# Side-chain substitutions in a minibinder against a Verrucomicrobiota transferase

The target is undecaprenyl-phosphate 4-deoxy-4-formamido-L-arabinose transferase from Verrucomicrobiota.

Target sequence: MAGLYRSHRDTSRLTRSVIVPFYNEEDCVVGVLEEIRKAQPTAEIIAVDDGSKDQTWERIGTVSGVTGLRLRENRGQSAAMYAGLQHASGEVCVLMDGDGQNDPADIDALISKLNQADIVCGYRATRKDTWSRRIASKVANAIRRIFLDDGVRDTGCSLKVFSRPCVELLVPFNGLHRYLPAIFKKAGLTIAEVPVNHRPRTQGTSKYTNWNRAIRGIYDLIGVAWLLNRKIRFPQTELRAARKQ

Starting binder sequence: MSEEERFFERMKRHTMELADVPEEEAEAFLRRESGFRFRGGVFPDDDLDDDEAEAVEQLFGFTYLLERLEQ

Predicted structure:
């Protein structure tokens, strides 16, 4: 599966599945889905309702041309994403957030890069470049490099594109959605980054005490580092067909 | 110096090392971008975006882990 589409000069003709998780997004879900459908009129759109308690599920059902998938209970963004990927039928999978921050007009730019890399990630090209943001990026990257050594620089953008067979490399665990580039790179896949338009959040952020979040973050880093160091990486193999009589 | 102040100083030192910045910039970063006020550890609601908050949280956990390993 490495390099699967690199011989395709025009990757724009590959069939696409756009996977979008939602949790309690009744106010924006229709607008998000309609914008995706307008930008990607021939794509399979899979809206995954992660056990919402509001009208999210019902409102997904009002958007024509969208496949709805509902988890019976909330299980988190990684679970919703993974469930949607398991139902994708397109040659290419596109991951997006459901909060309106990703711009679906950028999807074509990511898909065009599949002739150069196995996974294509968006990065936020128009972010305000402050001294504090530069320090934050350096700190986060340095800590991640100690545990993962994956070379990925911007994990903040959720817009990602990869071939559907890459889904077989994924093991479902909470936090999976943050570690896709690390998992794919450890499996020998190449990564490209494309500048994308990152828009303001339609919902506020949740805040916790630093203590609880800090412990969880390190636990996840250690766990992913352990997992990636124990995964089997298959070399290129030579097949010699059995001779018939 | 209190335990919180000692921990803040270690976070500052790690920030200097990980980001390769002088002490003044590391301290300004921690005071501005963390939910962690000096002496209080109070999390200001409007000072961080999600990426900056994640970086401070990872730095906090990293500093905590190293402190435990040294004991």
């Amino acid at each position: 599966m490495a390099g699967l589409y690199r011989s395709h000069r025009d990757t724009s003709r590959l069939t696409r599945s756009v996977i979008v998780p939602f949790y309690n997004e009744e106010d924006c879900v229709v607008g998000v889905l309609e914008e995706i459908r307008k930008a990607q009129p021939t794509a399979e759109i899979i809206a995954v309702d992660d056990g919402s308690k509001d009208q999210t599920w019902e409102r997904i059902g009002t958007v024509s041309g969208v496949t709805g998938l509902r988890l019976r209970e909330n299980r988190g963004q990684s679970a919703a994403m993974y469930a949607g990927l398991q139902h994708a039928s397109g040659e290419v999978c596109v991951l997006m957030d459901g909060d309106g921050q990703n711009d679906p007009a950028d999807i074509d730019a990511l898909i065009s890069k599949l002739n150069q890399a196995d996974i294509v990630c968006g990065y936020r090209a128009t972010r305000k470049d402050t001294w504090s943001r530069r320090i934050a990026s350096k700190v986060a990257n340095a800590i991640r490099r100690i545990f993962l050594d994956d070379g990925v620089r911007d994990t903040g953008c959720s817009l990602k594109v990869f071939s559907r067979p890459c889904v077989e490399l994924l093991v479902p665990f909470n936090g999976l959605h943050r570690y896709l580039p690390a998992i794919f790179k450890k499996a020998g896949l190449t990564i490209a980054e494309v500048p994308v338009n990152h828009r303001p959040r339609t919902q506020g952020t949740s805040k916790y005490t630093n203590w609880n979040r800090a412990i969880r973050g390190i636990y996840d880093l250690i766990g992913v580092a352990w997992l990636l160091n124990r995964k089997i990486r298959f070399p290129q193999t030579e097949l010699r067909a059995a001779r018939k009589q | 110096m209190s335990e919180e102040e000692r921990f803040f100083e270690r976070m500052k030192r790690h920030t200097m090392e990980l980001a390769d910045v002088p002490e003044e910039e590391a301290e300004a970063f921690l005071r501005r971008e963390s939910g962690f006020r000096f002496r209080g550890g109070v999390f200001p609601d409007d000072d961080l975006d999600d990426d900056e908050a994640e970086a401070v949280e990872q730095l906090f956990g990293f500093t905590y882990l190293l402190e435990r390993l040294e004991q």

All structures and outcomes here are computed, and none has been measured in the laboratory.

(1) Thr15→Ser + Ala19→Tyr + Arg32→Glu on the binder lowers predicted binding relative to the starting design. The variant cannot be placed reliably, so only the original contacts offer clues. Thr15 grazes the target's Ile135 and Val139, Ala19 rests against its Lys138, and Arg32 lies along its Trp131 and hydrogen-bonds to Ser132. Crowding at position 19 or charge reversal at 32 could be responsible. The starting design is retained.

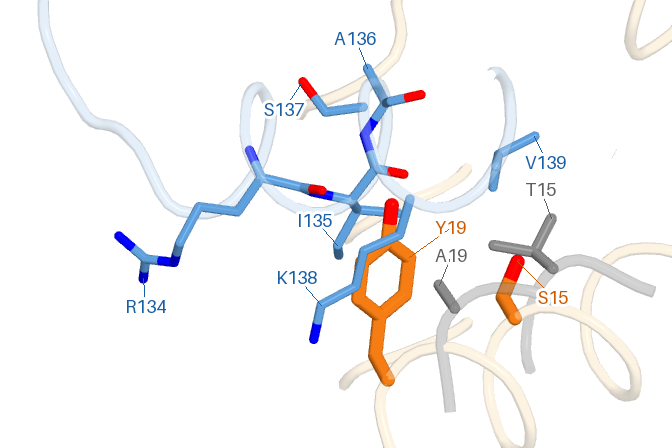
Ala19→Tyr and Thr15→Ser laid onto the earlier pose near target Ile135, Lys138 and Val139, with old side chains gray, new ones orange and target residues blue. These views use one predicted model apiece and draw its polar contacts as dashes; the text goes by what most predictions agree on, which may be fewer bonds.

(2) After Asp45→Glu + Glu52→Asp + Phe60→Tyr, the predicted affinity is higher. The longer Glu45 reaches the target's Tyr208, whereas Asp45 only brushes its Lys207. Tyr60 keeps the contacts of phenylalanine with target Trp211 and Ala214. The shorter Asp52 gives up hydrogen bonds to target Ser132 and the Arg133 backbone, and binder Asp50 loses its salt bridge to target Arg201. These mixed changes do not readily explain the gain. All three substitutions are carried forward.

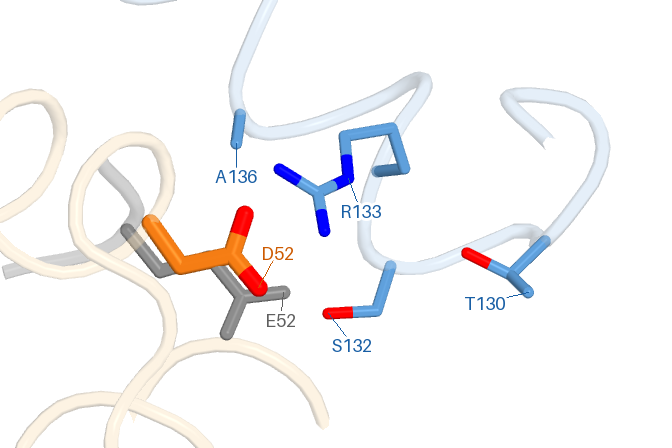
Glu52→Asp beside target Thr130, Ser132, Arg133 and Ala136.

(3) After Phe36→Met + Asp52→Asn + Gly61→Pro, the binder is expected to hold the target far more loosely than the best design so far does. No dependable arrangement emerges. The substitutions remove an aromatic ring from the target's Trp211 and a negative charge from near its Arg133. Proline also enters the binder's third helix, close to target Ala214 and Ile218, where it may disrupt the backbone hydrogen bonding. None is kept.

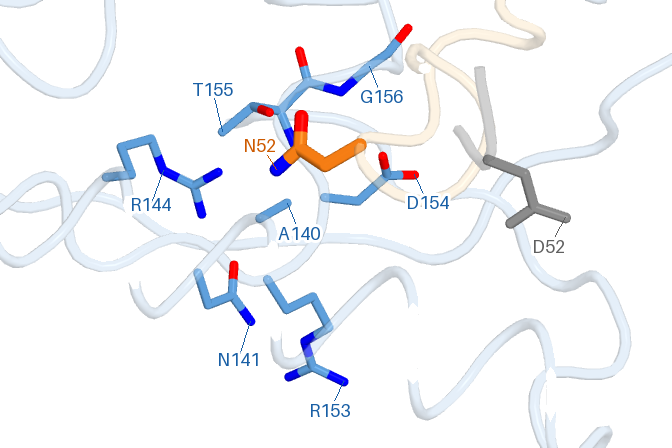
Asp52→Asn laid onto the earlier pose, with target Asn141, Arg144, Arg153 and Asp154.

(4) The binder next receives Arg32→Met + Ala55→Leu + Tyr64→Ala, and the predicted outcome is a steep decline. Its position on the target becomes uncertain. Methionine cannot reproduce the hydrogen bond from Arg32 to target Ser132, and alanine lacks the ring that Tyr64 sets against target Ile215. Leucine may also be too large where Ala55 meets the target's Ala136. The design is discarded.

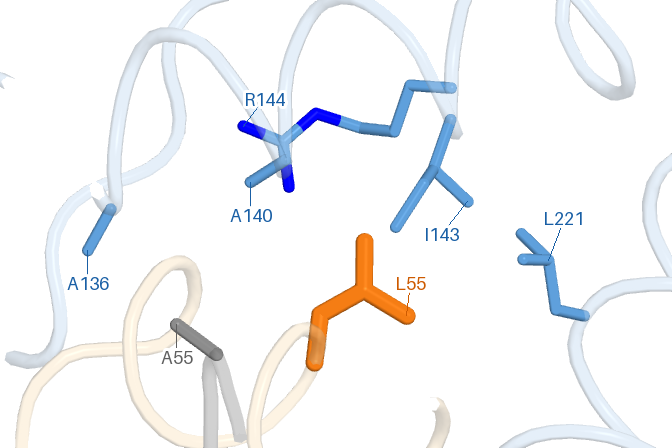
Ala55→Leu among target Ala136, Ala140, Ile143 and Arg144.

(5) The Ala28→Phe + Asp49→Gln + Leu65→Val variant greatly reduces modelled binding. Without a trustworthy complex, the causes can only be inferred. Gln49 lacks the charge with which Asp49 pairs with the target's Arg133, and Phe28 brings a bulky ring to where alanine meets target Trp131. Valine shortens a side chain that already only skims target Phe147, Ile218 and Ile222. The best design so far is unchanged.

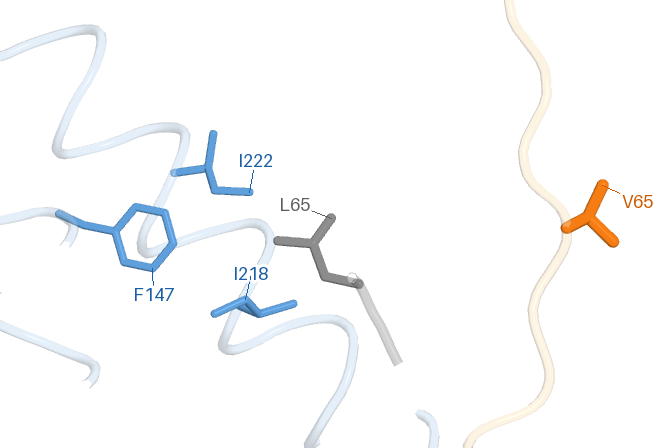
Leu65→Val laid onto the earlier pose beside target Phe147, Ile218 and Ile222.

(6) Asp49→Leu + Leu59→Val + Tyr64→Phe renders the binder much less potent in predicted binding. No binding mode is well defined. Leucine cannot form the salt bridge to target Arg133, valine has less reach toward target Val139, and phenylalanine removes the hydroxyl from the ring beside target Ile215. Their separate effects are unknown, and all are dropped.

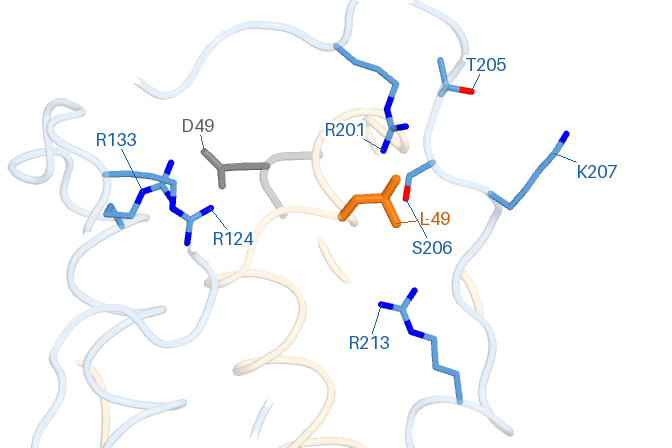
Asp49→Leu laid onto the earlier pose near target Arg124, Arg133 and Arg201.

(7) With Asp49→Glu + Leu59→Tyr on the binder, computed binding is sharply down. The complex again lacks a credible geometry. Glutamate preserves the negative charge, so charge at position 49 is not enough to sustain this variant. Its extra length may misalign the pairing with target Arg133, or Tyr59 may crowd target Val139. Neither is adopted.

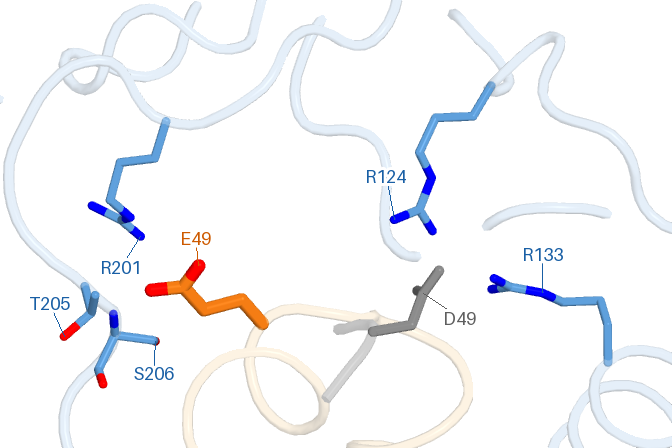
Asp49→Glu laid onto the earlier pose near target Arg124, Arg133 and Thr205.

(8) After Asp49→His + Tyr64→Phe, the expected affinity is much lower. The binder has no convincing placement. Histidine is a poor substitute for a carboxylate facing target Arg133, while Phe64 retains a ring that could meet target Ile215. Four different replacements of Asp49 now accompany large losses, which suggests a need for aspartate, although none is tested alone. This pair is also set aside.

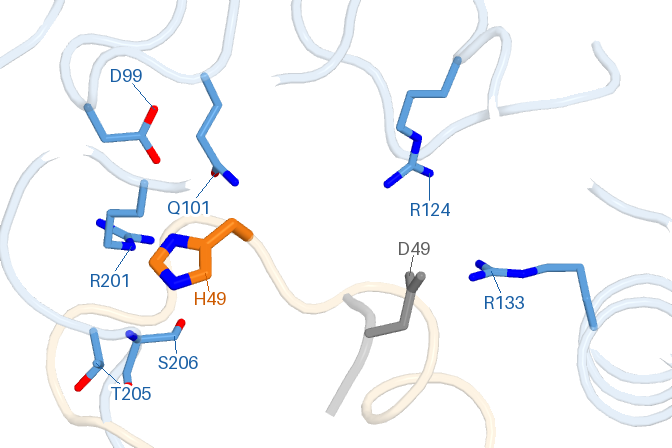
Asp49→His laid onto the earlier pose near target Asp99, Arg124, Arg133 and Arg201.

(9) After Glu45→Ala + Tyr60→Phe + Phe62→Leu, the binder is predicted to hold the target about as tightly as the best design so far. Ala45 keeps only a faint contact with target Tyr208, and Phe60 meets target Trp211 and Ala214 just as tyrosine does. Leu62 stays against target Ile143 and exchanges Ile146 for Phe147. These positions appear to allow some latitude, though opposing effects could cancel. The substitutions are not retained.

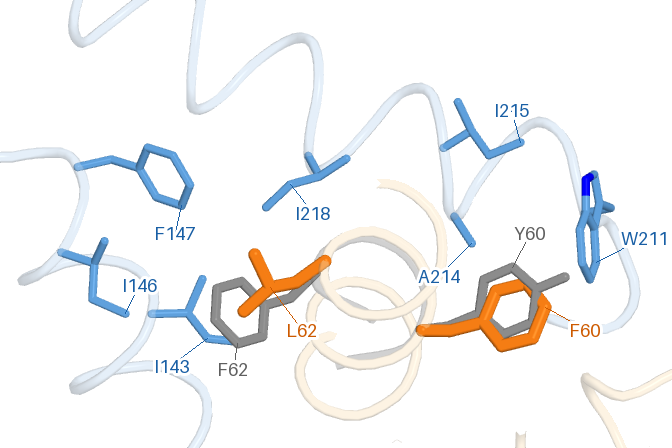
Phe62→Leu and Tyr60→Phe against target Ile143, Ile146, Phe147, Trp211 and Ala214.

(10) Ser34→Phe + Gln58→Met is introduced, and the predicted result is an improvement. Ser34 has no persistent contact, but Phe34 settles against the target's Trp211. Met58 preserves the contact of glutamine with target Ala140 and adds Ile143 and Arg144. Binder Phe38 also engages target Asn210 and Trp211. Replacing two polar side chains with hydrophobic ones plausibly buries more of the target's nonpolar surface. Both are carried forward.

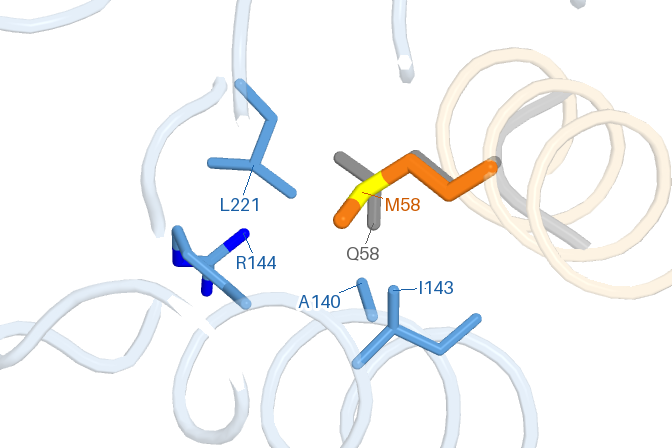
Gln58→Met beside target Ala140, Ile143 and Arg144.

(11) The Ala53→Arg + Phe62→Tyr variant markedly reduces computed binding. Ala53 makes no steady contact, whereas Arg53 presses against the target's Lys207, bringing two positive charges together. The binder shifts: Tyr62 keeps target Ile143 but trades Ile146 for Val139 and Ala142, and binder Phe38 leaves target Asn210 and Trp211. Charge repulsion is a plausible cause, although the tyrosine's share cannot be separated. Both substitutions are rejected.

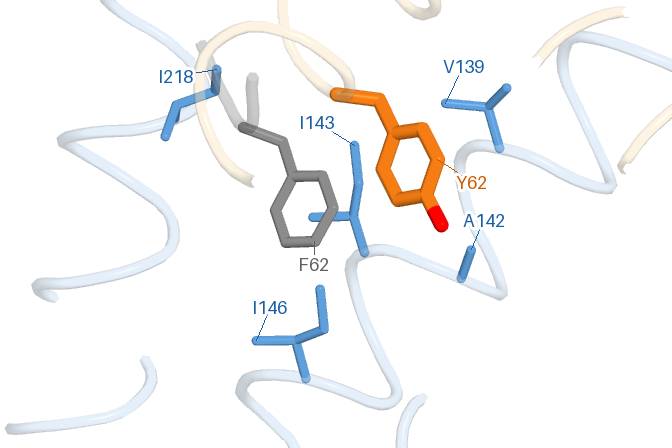
Phe62→Tyr with target Val139, Ala142, Ile143 and Ile146.

(12) Val21→Leu + Asp51→Ser + Ala55→Met leaves the binder far less potent in modelled binding. Its orientation cannot be established. Serine forfeits the salt bridge from Asp51 to target Arg124, although it also removes a like charge near target Asp154. The other substitutions add bulk where Val21 meets target Ile135 and Ala55 meets target Ala136. As with leucine in design 4, a larger residue at 55 may not fit. None is carried forward.

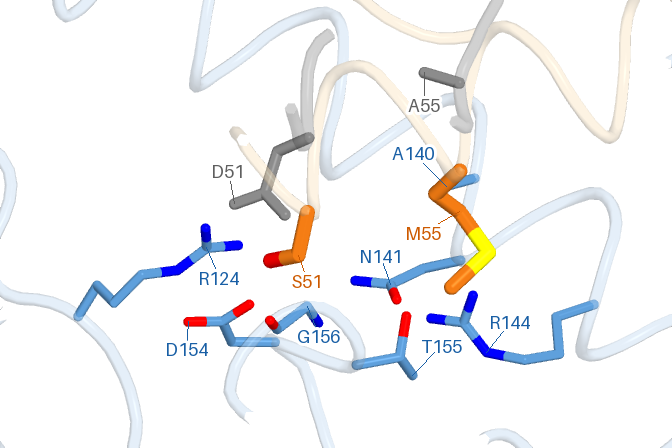
Asp51→Ser and Ala55→Met laid onto the earlier pose, with target Arg124, Ala140, Arg144 and Asp154.

(13) With Phe29→Met + Glu45→Asp + Phe62→Tyr, predicted binding is well below that of the best design so far. No reliable complex is obtained. Glu45 has no lasting contact at this stage, whereas Phe29 covers the target's Ser132, Ile135 and Ala136, a fit that flexible methionine may not reproduce. Tyr62 adds a hydroxyl beside target Ile143 and Ile146, with an effect that remains unresolved. The variant is set aside.

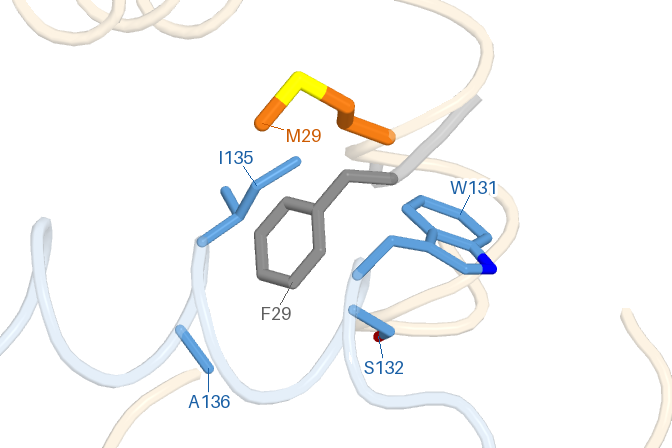
Phe29→Met laid onto the earlier pose beside target Trp131, Ser132, Ile135 and Ala136.

(14) After Phe38→Ala + Phe43→Glu + Leu65→Tyr, the computed affinity is higher. Leu65 contacts only the target's Ile222, while the broader Tyr65 spans Ile218, Tyr219 and Ile222. Ala38 abandons contacts with target Thr209, Asn210, Trp211 and Ala214, and neither residue at position 43 engages the target steadily. Binder Val56 now meets target Trp211, and binder Phe62 gains target Phe147 and Ile218. Wider hydrophobic contact along the binder's third helix may outweigh the loss of Phe38. All three are kept.

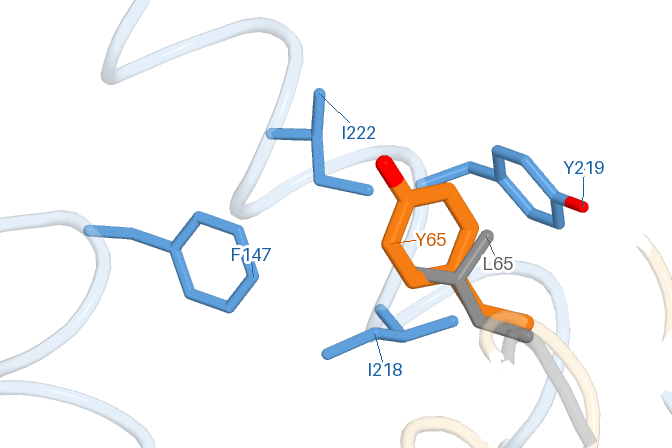
Leu65→Tyr among target Phe147, Ile218, Tyr219 and Ile222.

(15) After Asp52→Glu + Val56→Leu + Phe62→Tyr, the binder is expected to hold the target more tightly than the best design so far does. Glu52 exchanges the salt bridges of aspartate with target Arg127 and Arg133 for a hydrogen bond to Ser132, while still lying against Arg133. Leu56 makes less contact with target Trp211 than valine does, and Tyr62 keeps target Ile143, Ile146 and Phe147 but loses Ile218. Binder Glu33 and Arg37 gain contacts with target Trp211 and Tyr208, respectively. These exchanges give no single explanation, but tyrosine at 62 is evidently tolerated here, despite designs 11 and 13. All three are retained.

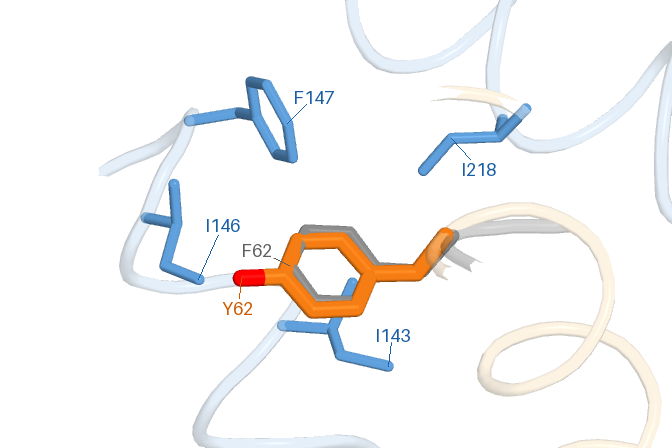
Phe62→Tyr beside target Ile143, Ile146, Phe147 and Ile218.

Design 15 is the best overall, with a confidently modelled interface and predicted binding far above that of the starting design. It combines the substitutions of designs 2, 10, 14 and 15, with position 52 restored to glutamate.

Final binder sequence: MSEEERFFERMKRHTMELADVPEEEAEAFLRREFGFRARGGVEPEDDLDDDEAEALEMLYGYTYYLERLEQ

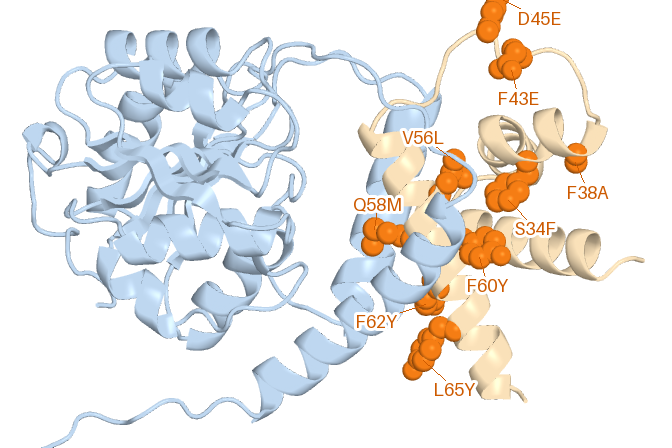
The final complex, with the target pale blue, the binder pale orange and side chains that differ from the start as orange spheres.

The predictions favor a binder that covers two largely hydrophobic helical surfaces of the target. On the first, running from target Trp131 to Phe147, they favor nonpolar side chains at binder Leu18, Val21, Phe29, Met58 and Leu59, a small residue at 55, and an aromatic ring or leucine at 62. On the second, from target Trp211 to Ile222, they favor aromatic rings at binder positions 34, 60, 64 and 65. The neighboring positive charges suit acidic partners: binder Asp49 for target Arg133, Asp51 for Arg124 and Arg127, and Glu57 for Arg213. Either aspartate or glutamate serves at binder position 52.

The predictions disfavor a positive charge near target Lys207, proline within the binder's third helix, added bulk at binder positions 19, 28 and 55, and replacement of binder Phe29, Arg32, Asp49, Asp51, Leu59 or Tyr64. Because every design combines substitutions, each of these preferences remains an inference.